Client: The target is a putative AraC-like transcription regulator from Streptomyces antibioticus, specifically its HTH araC/xylS-type domain.

Target sequence: ASALTFLHRDPAHSWTVAELASAAAVSRSTLAARFKATVGQGPLEYLTRWRIELTARQLREGSAPLAAIAHSVGYGSESALSVAFKRVLGMNPGDYRKH

Starting nanobody: EVQLVESGGGLVQAGGSLRLFCAASGFTSDINIMAWLRQAPGKRREWVADIFDSGATYYADSVKDRFTISRDNAKNTVSLQMNSLKPEDTAIYFCARIDYTYSGGGWYPSEDFEYWGQGTQVTVSS

Predicted complex (target, then binder):
């Protein structure tokens, strides 16, 4: 399975580059090059984007409190998720839910 | 059958602009990434820009501030506005897509992680 598959299957896991490279049976430099070629970023940057995409979907489709969403996608706190969300999408999660 | 069809390529002078379009059809996933990649003659294919279903955009450094990716989810289209074009932007531009489905408590890429169009040629003359 590709390293993309591992990140998508378990986005809440505390992945490291070494762990992903081992799971995908490639060197760390090969992993980084493949991610950059495929999705334009390194694997941990991509994981952040994926976690935010999942958060955005949960905000659109449900009423779960932000703290529960944070835990489900791998953030240690609602505050940490909110900072990452605003950085990636340019607005707070609460504003995104309303829009 | 799933399909990505690019259009809008052509010949333009340096400093000019073009807008590329990609029409996606047959896809059923709500979560996806749409991307533009390009390949110049004799060079490896390189990532240009992408946009998540949520609307977040990302750009390669070489095109940042000159190119703008956008999408219209109602029409299943993505576009790439290319301004201030340079001869080094000359390439075949490909639209690409990664779909995800929900299964077994998680999101998973489809078996065909990378869907690609046939490409549209952009030529920037000096």
């Amino acid at each position: 399975a590709s390293a993309l598959t591992f990140l998508h299957r378990d986005p809440a896991h505390s992945w490291t580059v070494a762990e992903l490279a081992s799971a995908a049976a490639v060197s760390r430099s090969t992993l980084a090059a493949r991610f950059k070629a495929t999705v334009g970023q390194g694997p941990l940057e991509y994981l952040t984007r994926w976690r935010i995409e999942l958060t955005a979907r949960q905000l659109r489709e449900g009423s779960a409190p932000l703290a529960a969403i944070a835990h489900s996608v791998g953030y240690g706190s609602e505050s940490a998720l909110s900072v990452a969300f605003k950085r990636v999408l340019g607005m707070n999660p609460g504003d995104y839910r309303k829009h | 059958e799933v399909q990505l069809v690019e259009s809008g390529g052509g010949l333009v002078q340096a400093g000019g602009s073009l807008r590329l379009f990609c029409a996606a059809s047959g896809f059923t996933s709500d979560i996806n990434i749409m991307a533009w990649l390009r390949q110049a003659p004799g060079k490896r294919r390189e990532w240009v820009a992408d946009i998540f279903d949520s609307g977040a955009t990302y750009y390669a450094d070489s095109v940042k501030d000159r190119f703008t990716i956008s999408r219209d989810n109602a029409k299943n289209t993505v576009s790439l506005q290319m301004n201030s074009l340079k001869p080094e932007d000359t390439a075949i531009y490909f639209c690409a897509r990664i779909d995800y489905t929900y299964s077994g408590g998680g999101w998973y890429p489809s078996e065909d992680f990378e869907y690609w169009g046939q490409g549209t040629q952009v030529t920037v003359s000096s």

Consultant: All structures and binding outcomes here are computed predictions, not measurements.

Client: The first mutant combines D30G and S54D. Binder Asp30 in CDR1 forms a salt bridge with target Arg57, while binder Ser54 in CDR2 hydrogen-bonds to target Glu53 and touches Leu89. How would you categorise the pair?

Consultant: As strongly affinity-reducing, by prediction. No reliable binding pose emerges, and this mutant alone cannot separate the two substitutions.

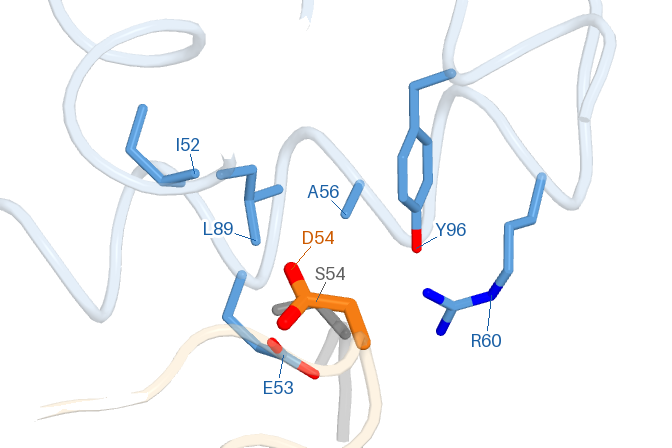
S54D is overlaid on the starting pose, with the old side chain gray, the new one orange, and target residues including Glu53 and Leu89 blue. Only one of the repeated predictions is pictured each time, with dashes for its possible hydrogen bonds; only those that persist from model to model count as bonds in the text.

Client: How does S54D alone, replacing that same hydrogen-bonding serine, rank against the start?

Consultant: Far below it in predicted binding, again without a dependable pose. S54D is therefore damaging by itself, probably because it puts a negative charge beside target Glu53.

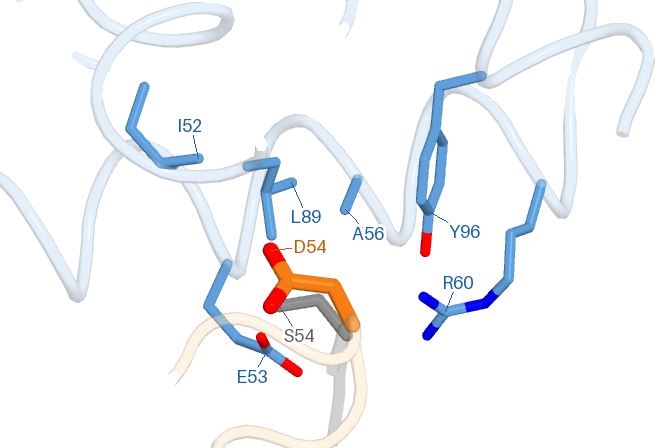
S54D alone is overlaid on the starting pose near target Glu53, Arg60 and Leu89.

Client: Binder Ala56 in CDR2 rests against target Leu89. Does binding rise after A56Y?

Consultant: No, it is predicted to fall steeply. The pose is uncertain, but a tyrosine ring may be too bulky for the space alanine occupies.

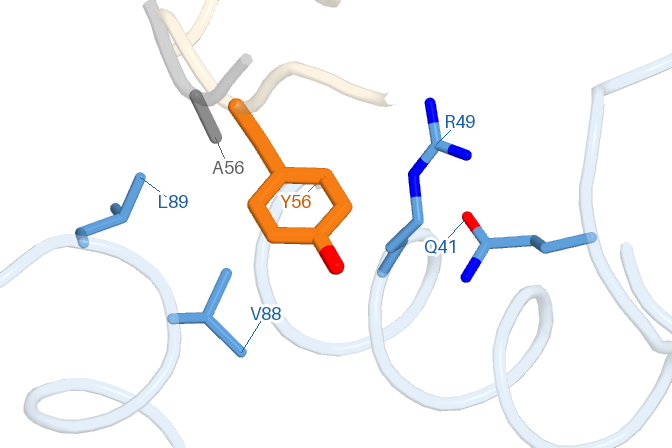
A56Y is shown with target Gln41, Arg49, Val88 and Leu89.

Client: In CDR2, Phe52 lies against target Arg49 and Glu53, and binder Tyr58 against target Gln41. Do F52L and Y58A together make a weaker binder?

Consultant: Yes, it is predicted to be weaker. There is no trustworthy pose to inspect. Removing two aromatic rings plausibly costs packing, though I cannot divide the blame.

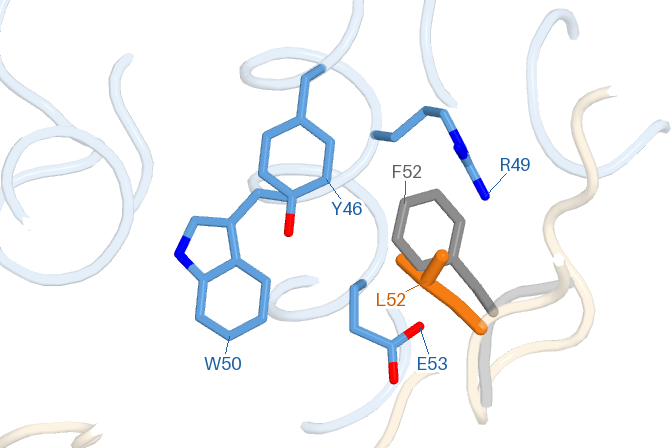
F52L is shown with target Tyr46, Arg49, Trp50 and Glu53.

Client: How does binding shift, if at all, when F52E alone replaces that ring beside target Arg49 and Glu53?

Consultant: Predicted binding shifts sharply downward, with no settled pose. Glutamate probably sacrifices ring packing and repels target Glu53. The starting design remains the current lead.

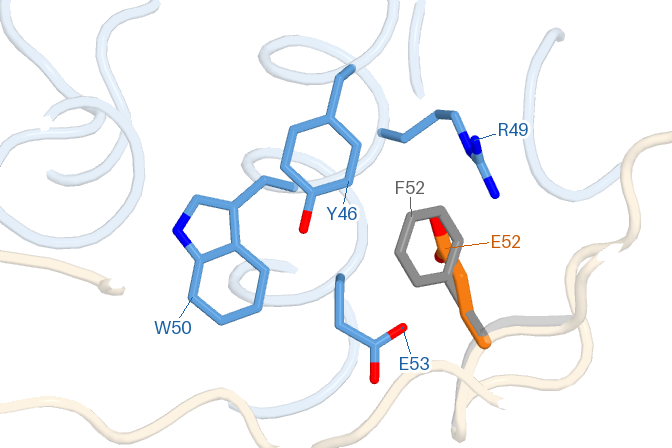
F52E is overlaid on the starting pose beside target Arg49, Trp50 and Glu53.

Client: Binder Tyr100 in CDR3 hydrogen-bonds to target His8 and Tyr46, and packs against His8 and Trp50. Which category fits Y100F?

Consultant: Affinity-enhancing, in the prediction, so it becomes the current lead. Phenylalanine loses the hydrogen bonds but keeps the packing. Those bonds may not have repaid the cost of stripping water from the hydroxyl.

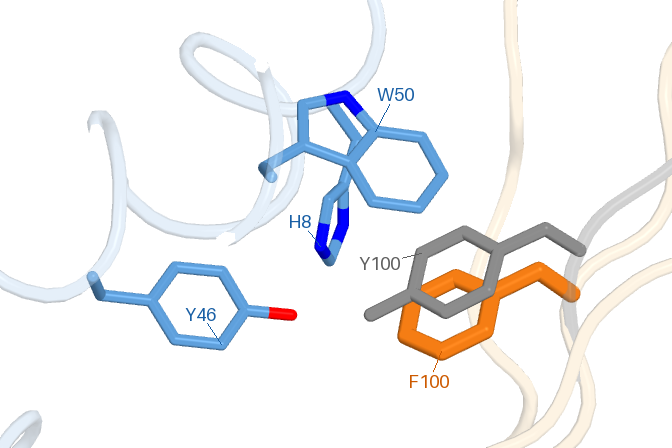
Y100F is shown with target His8, Tyr46 and Trp50.

Client: In this lead, CDR2 Asp53 sits near the like-charged target Glu53, and CDR3 Pro109 leans on target His8. Where does D53T with P109S rank?

Consultant: Far above the current lead in modelled binding, and both substitutions carry forward. Binder Thr53 only grazes target Glu53 and Arg60, as binder Ser109 does target His8. Elsewhere, binder Glu111 gains a hydrogen bond to target Ser2, while binder Asp30 comes near another acid, target Glu61. Relieving repulsion with target Glu53 is a plausible reason, but neither substitution is isolated.

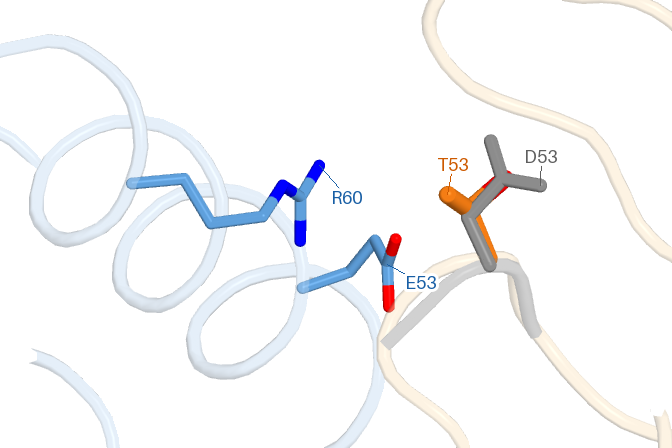
D53T is shown with target Glu53 and Arg60.

Client: Next come D50R and Y58T in CDR2. Binder Asp50 forms a salt bridge with target Arg49. Binder Tyr58 now contacts target Gly40, Gln41 and Arg49 and hydrogen-bonds to Glu45. Does binding rise?

Consultant: Yes, it is predicted to rise, and both join the current lead. Binder Arg50 lies against target Val39, while binder Thr58 hydrogen-bonds to that valine's backbone and touches target Gln41. In the framework, Trp47 gains a hydrogen bond to the backbone of target Ala37, and binder Asp61 a salt bridge with target Lys36. Together the substitutions seem to reseat the binder, trading contacts with target Arg49 for a better fit along this stretch.

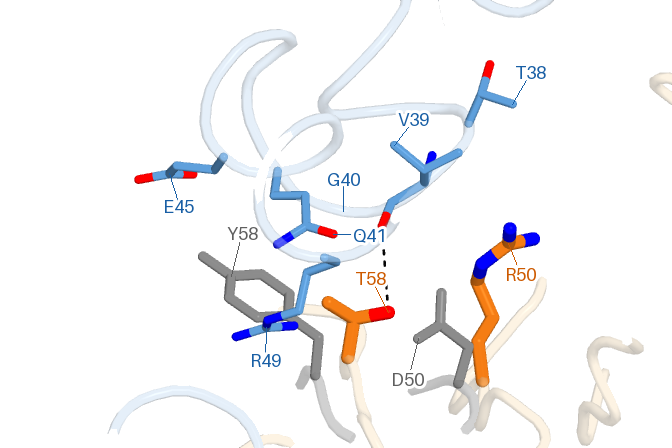
D50R and Y58T are shown with target Val39, Gly40, Gln41, Glu45 and Arg49.

Client: Binder Ser54 still hydrogen-bonds to target Glu53, and CDR3 Glu111 to target Ser2. Does S54V with E111T weaken binding?

Consultant: Yes, predicted binding is much weaker. Binder Val54 keeps the backbone hydrogen bond and touches target Glu53, Ala56 and Leu89, but the serine's side-chain bond is gone. Binder Thr111 scarcely reaches target Ser2. Either lost hydrogen bond could contribute.

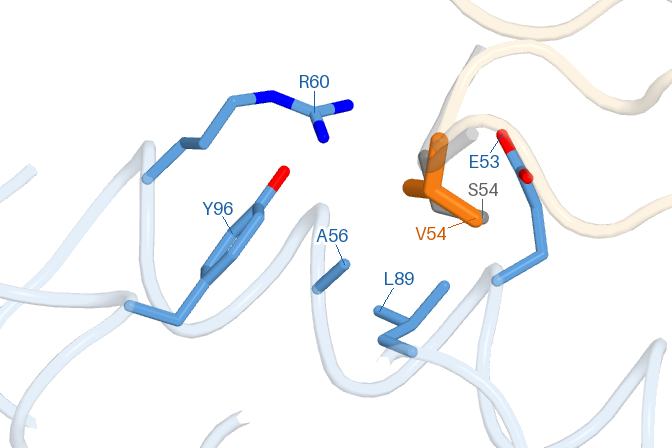
S54V is shown with target Glu53, Ala56 and Leu89.

Client: In CDR3, Phe100 rests on target His8 and Trp50, while binder Phe113 has no consistent target contact. Can you tell me how binding shifts with F100L and F113Y?

Consultant: It shifts downward in the prediction. Leucine keeps the same partners, and binder Tyr113 touches target Thr38 and hydrogen-bonds to its backbone. However, the polar links to target Ser2, Lys36 and Ala37 disappear. Leucine may fit less snugly, or the tyrosine may nudge the binder out of place.

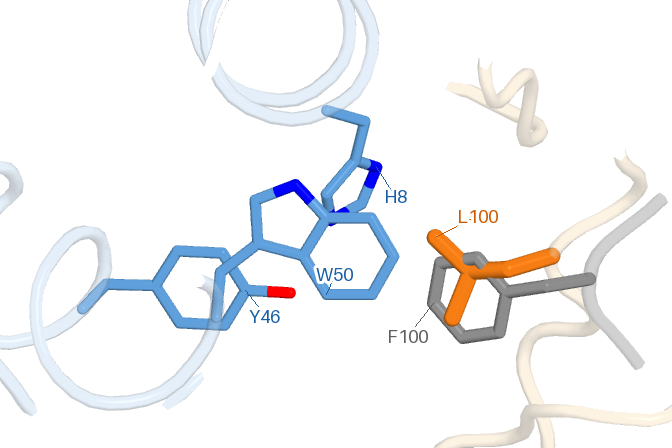
F100L is shown with target His8, Tyr46 and Trp50.

Client: Binder Phe52 now nestles against target Tyr46, Trp50 and Glu53. How would you classify F52R?

Consultant: As heavily affinity-reducing, by prediction, with no reliable pose. Arginine could in principle pair with target Glu53, but it probably suits this aromatic patch poorly, and target Arg49 is nearby.

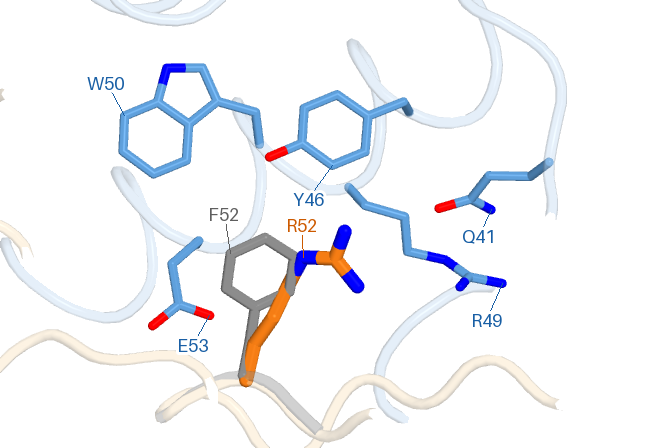
F52R is overlaid on the current lead's pose near target Tyr46, Arg49, Trp50 and Glu53.

Client: Another mutant pairs F100L, replacing the ring on target His8 and Trp50, with S109T, where serine just brushes His8. How does it rank?

Consultant: Far below the current lead in computed binding. Binder Leu100 keeps both partners and binder Thr109 presses on target His8, while binder Thr53 loses its backbone hydrogen bond to target Glu53. These contacts hardly explain so large a drop. Both mutants containing F100L lose ground, which suggests a preference for the ring without proving it.

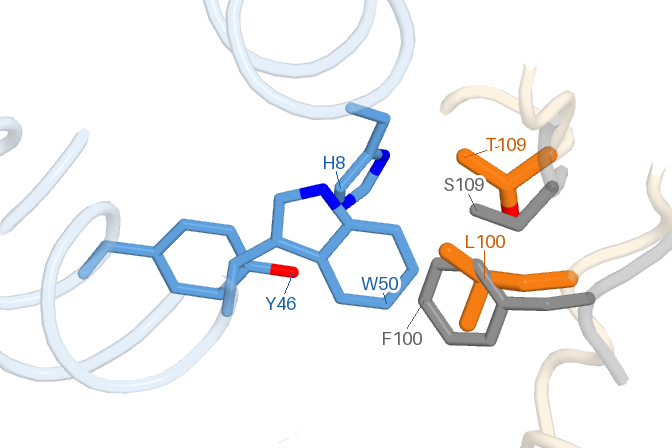
F100L and S109T are shown with target His8, Tyr46 and Trp50.

Client: Binder Arg50 touches target Val39, and binder Phe52 meets target Tyr46, Trp50 and Glu53. Does binding rise with R50D and F52L?

Consultant: No, it is expected to fall a long way. Binder Asp50 regains its salt bridge with target Arg49, but the framework links to target Lys36 and Ala37 vanish, and binder Leu52 retains only target Glu53. The restored bridge apparently cannot offset those combined losses.

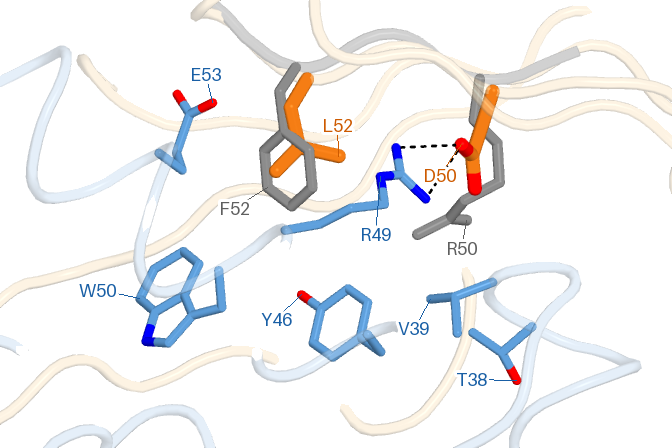
R50D and F52L are shown with target Val39, Tyr46, Arg49, Trp50 and Glu53.

Client: Does F52D, removing that same ring from target Tyr46, Trp50 and Glu53, make a weaker binder?

Consultant: Yes, far weaker as modelled, and the pose is unresolved. Aspartate is short and shares the charge of target Glu53. Since arginine also fares badly, the common problem is probably exchanging an aromatic ring for a charged group.

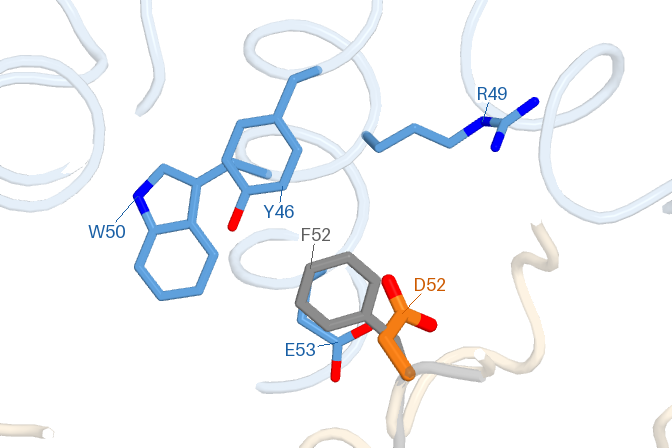
F52D is overlaid on the current lead's pose beside target Tyr46, Trp50 and Glu53.

Client: CDR1 Ile31 sits against target Trp50, Glu53 and Arg57, and CDR3 Gly106 skims target Arg9. Which way, if any, does binding shift with I31F and G106R?

Consultant: Steeply downward, by prediction. Binder Phe31 keeps those partners and adds target Leu54, while binder Arg106 lies against the likewise positive target Arg9. Charge repulsion, crowding by the ring or lost glycine flexibility could each outweigh the added contact.

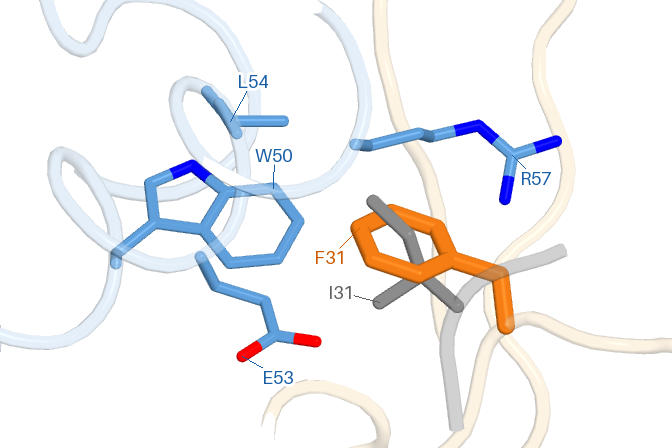
I31F is shown with target Trp50, Glu53, Leu54 and Arg57.

Client: How would you categorise I31R alone, replacing the isoleucine against target Trp50, Glu53 and Arg57?

Consultant: As strongly affinity-reducing in the model. Binder Arg31 gains a salt bridge with target Glu53, but loses target Trp50 and sits against the positive target Arg57. Binder Asp30 also loses its bridge to that arginine. Lost hydrophobic packing and new repulsion probably cost more than the new pairing returns.

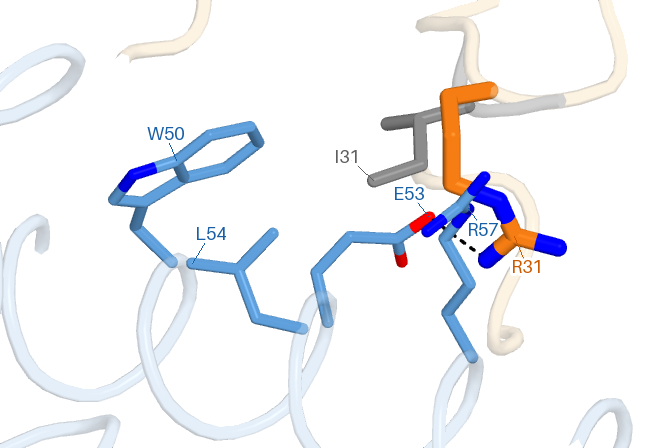
I31R is shown with target Trp50, Glu53, Leu54 and Arg57.

Client: Which design ranks best overall?

Consultant: The one carrying D50R, D53T, Y58T, Y100F and P109S. Its predicted binding is far better than the start's, and its interface is modelled with confidence.

Final sequence: EVQLVESGGGLVQAGGSLRLFCAASGFTSDINIMAWLRQAPGKRREWVARIFTSGATTYADSVKDRFTISRDNAKNTVSLQMNSLKPEDTAIYFCARIDFTYSGGGWYSSEDFEYWGQGTQVTVSS

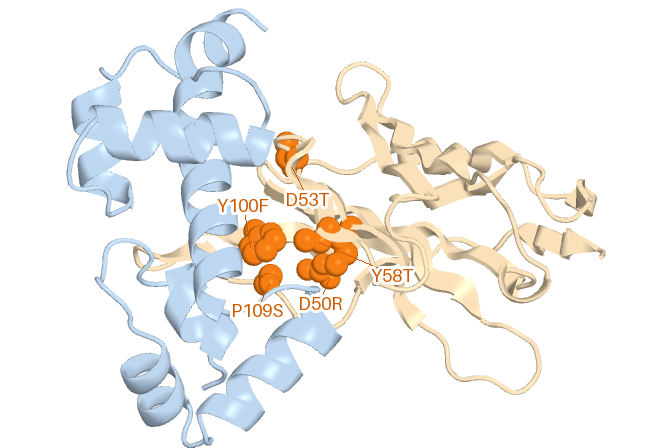
The final complex shows the target in pale blue and the binder in pale orange, with side chains that differ from the start as orange spheres.

Client: What does this target want from a binder?

Consultant: The predictions favor hydrophobic packing around target Trp50, supplied by binder Ile31, Phe52, Phe100 and Trp107. Every mutant replacing Phe52 ranks lower, and phenylalanine beats tyrosine at position 100.

Beside target Glu53, they favor small, neutral, polar side chains: binder Ser54 and Thr53, the latter assessed only together with Ser109. Along target Lys36 to Gln41, they favor binder Arg50 and Thr58 as a pair, supported by framework Trp47 and Asp61. Binder Asp30 also pairs with target Arg57, and binder Tyr108 and Glu111 hydrogen-bond to target Arg9 and Ser2, respectively.

On the binder, the predictions argue against either charge at 52, aspartate at 54, a bulky ring at 56 and arginine at 31. An added salt bridge or hydrogen bond seems a poor trade here when it disturbs the hydrophobic packing or brings like charges together.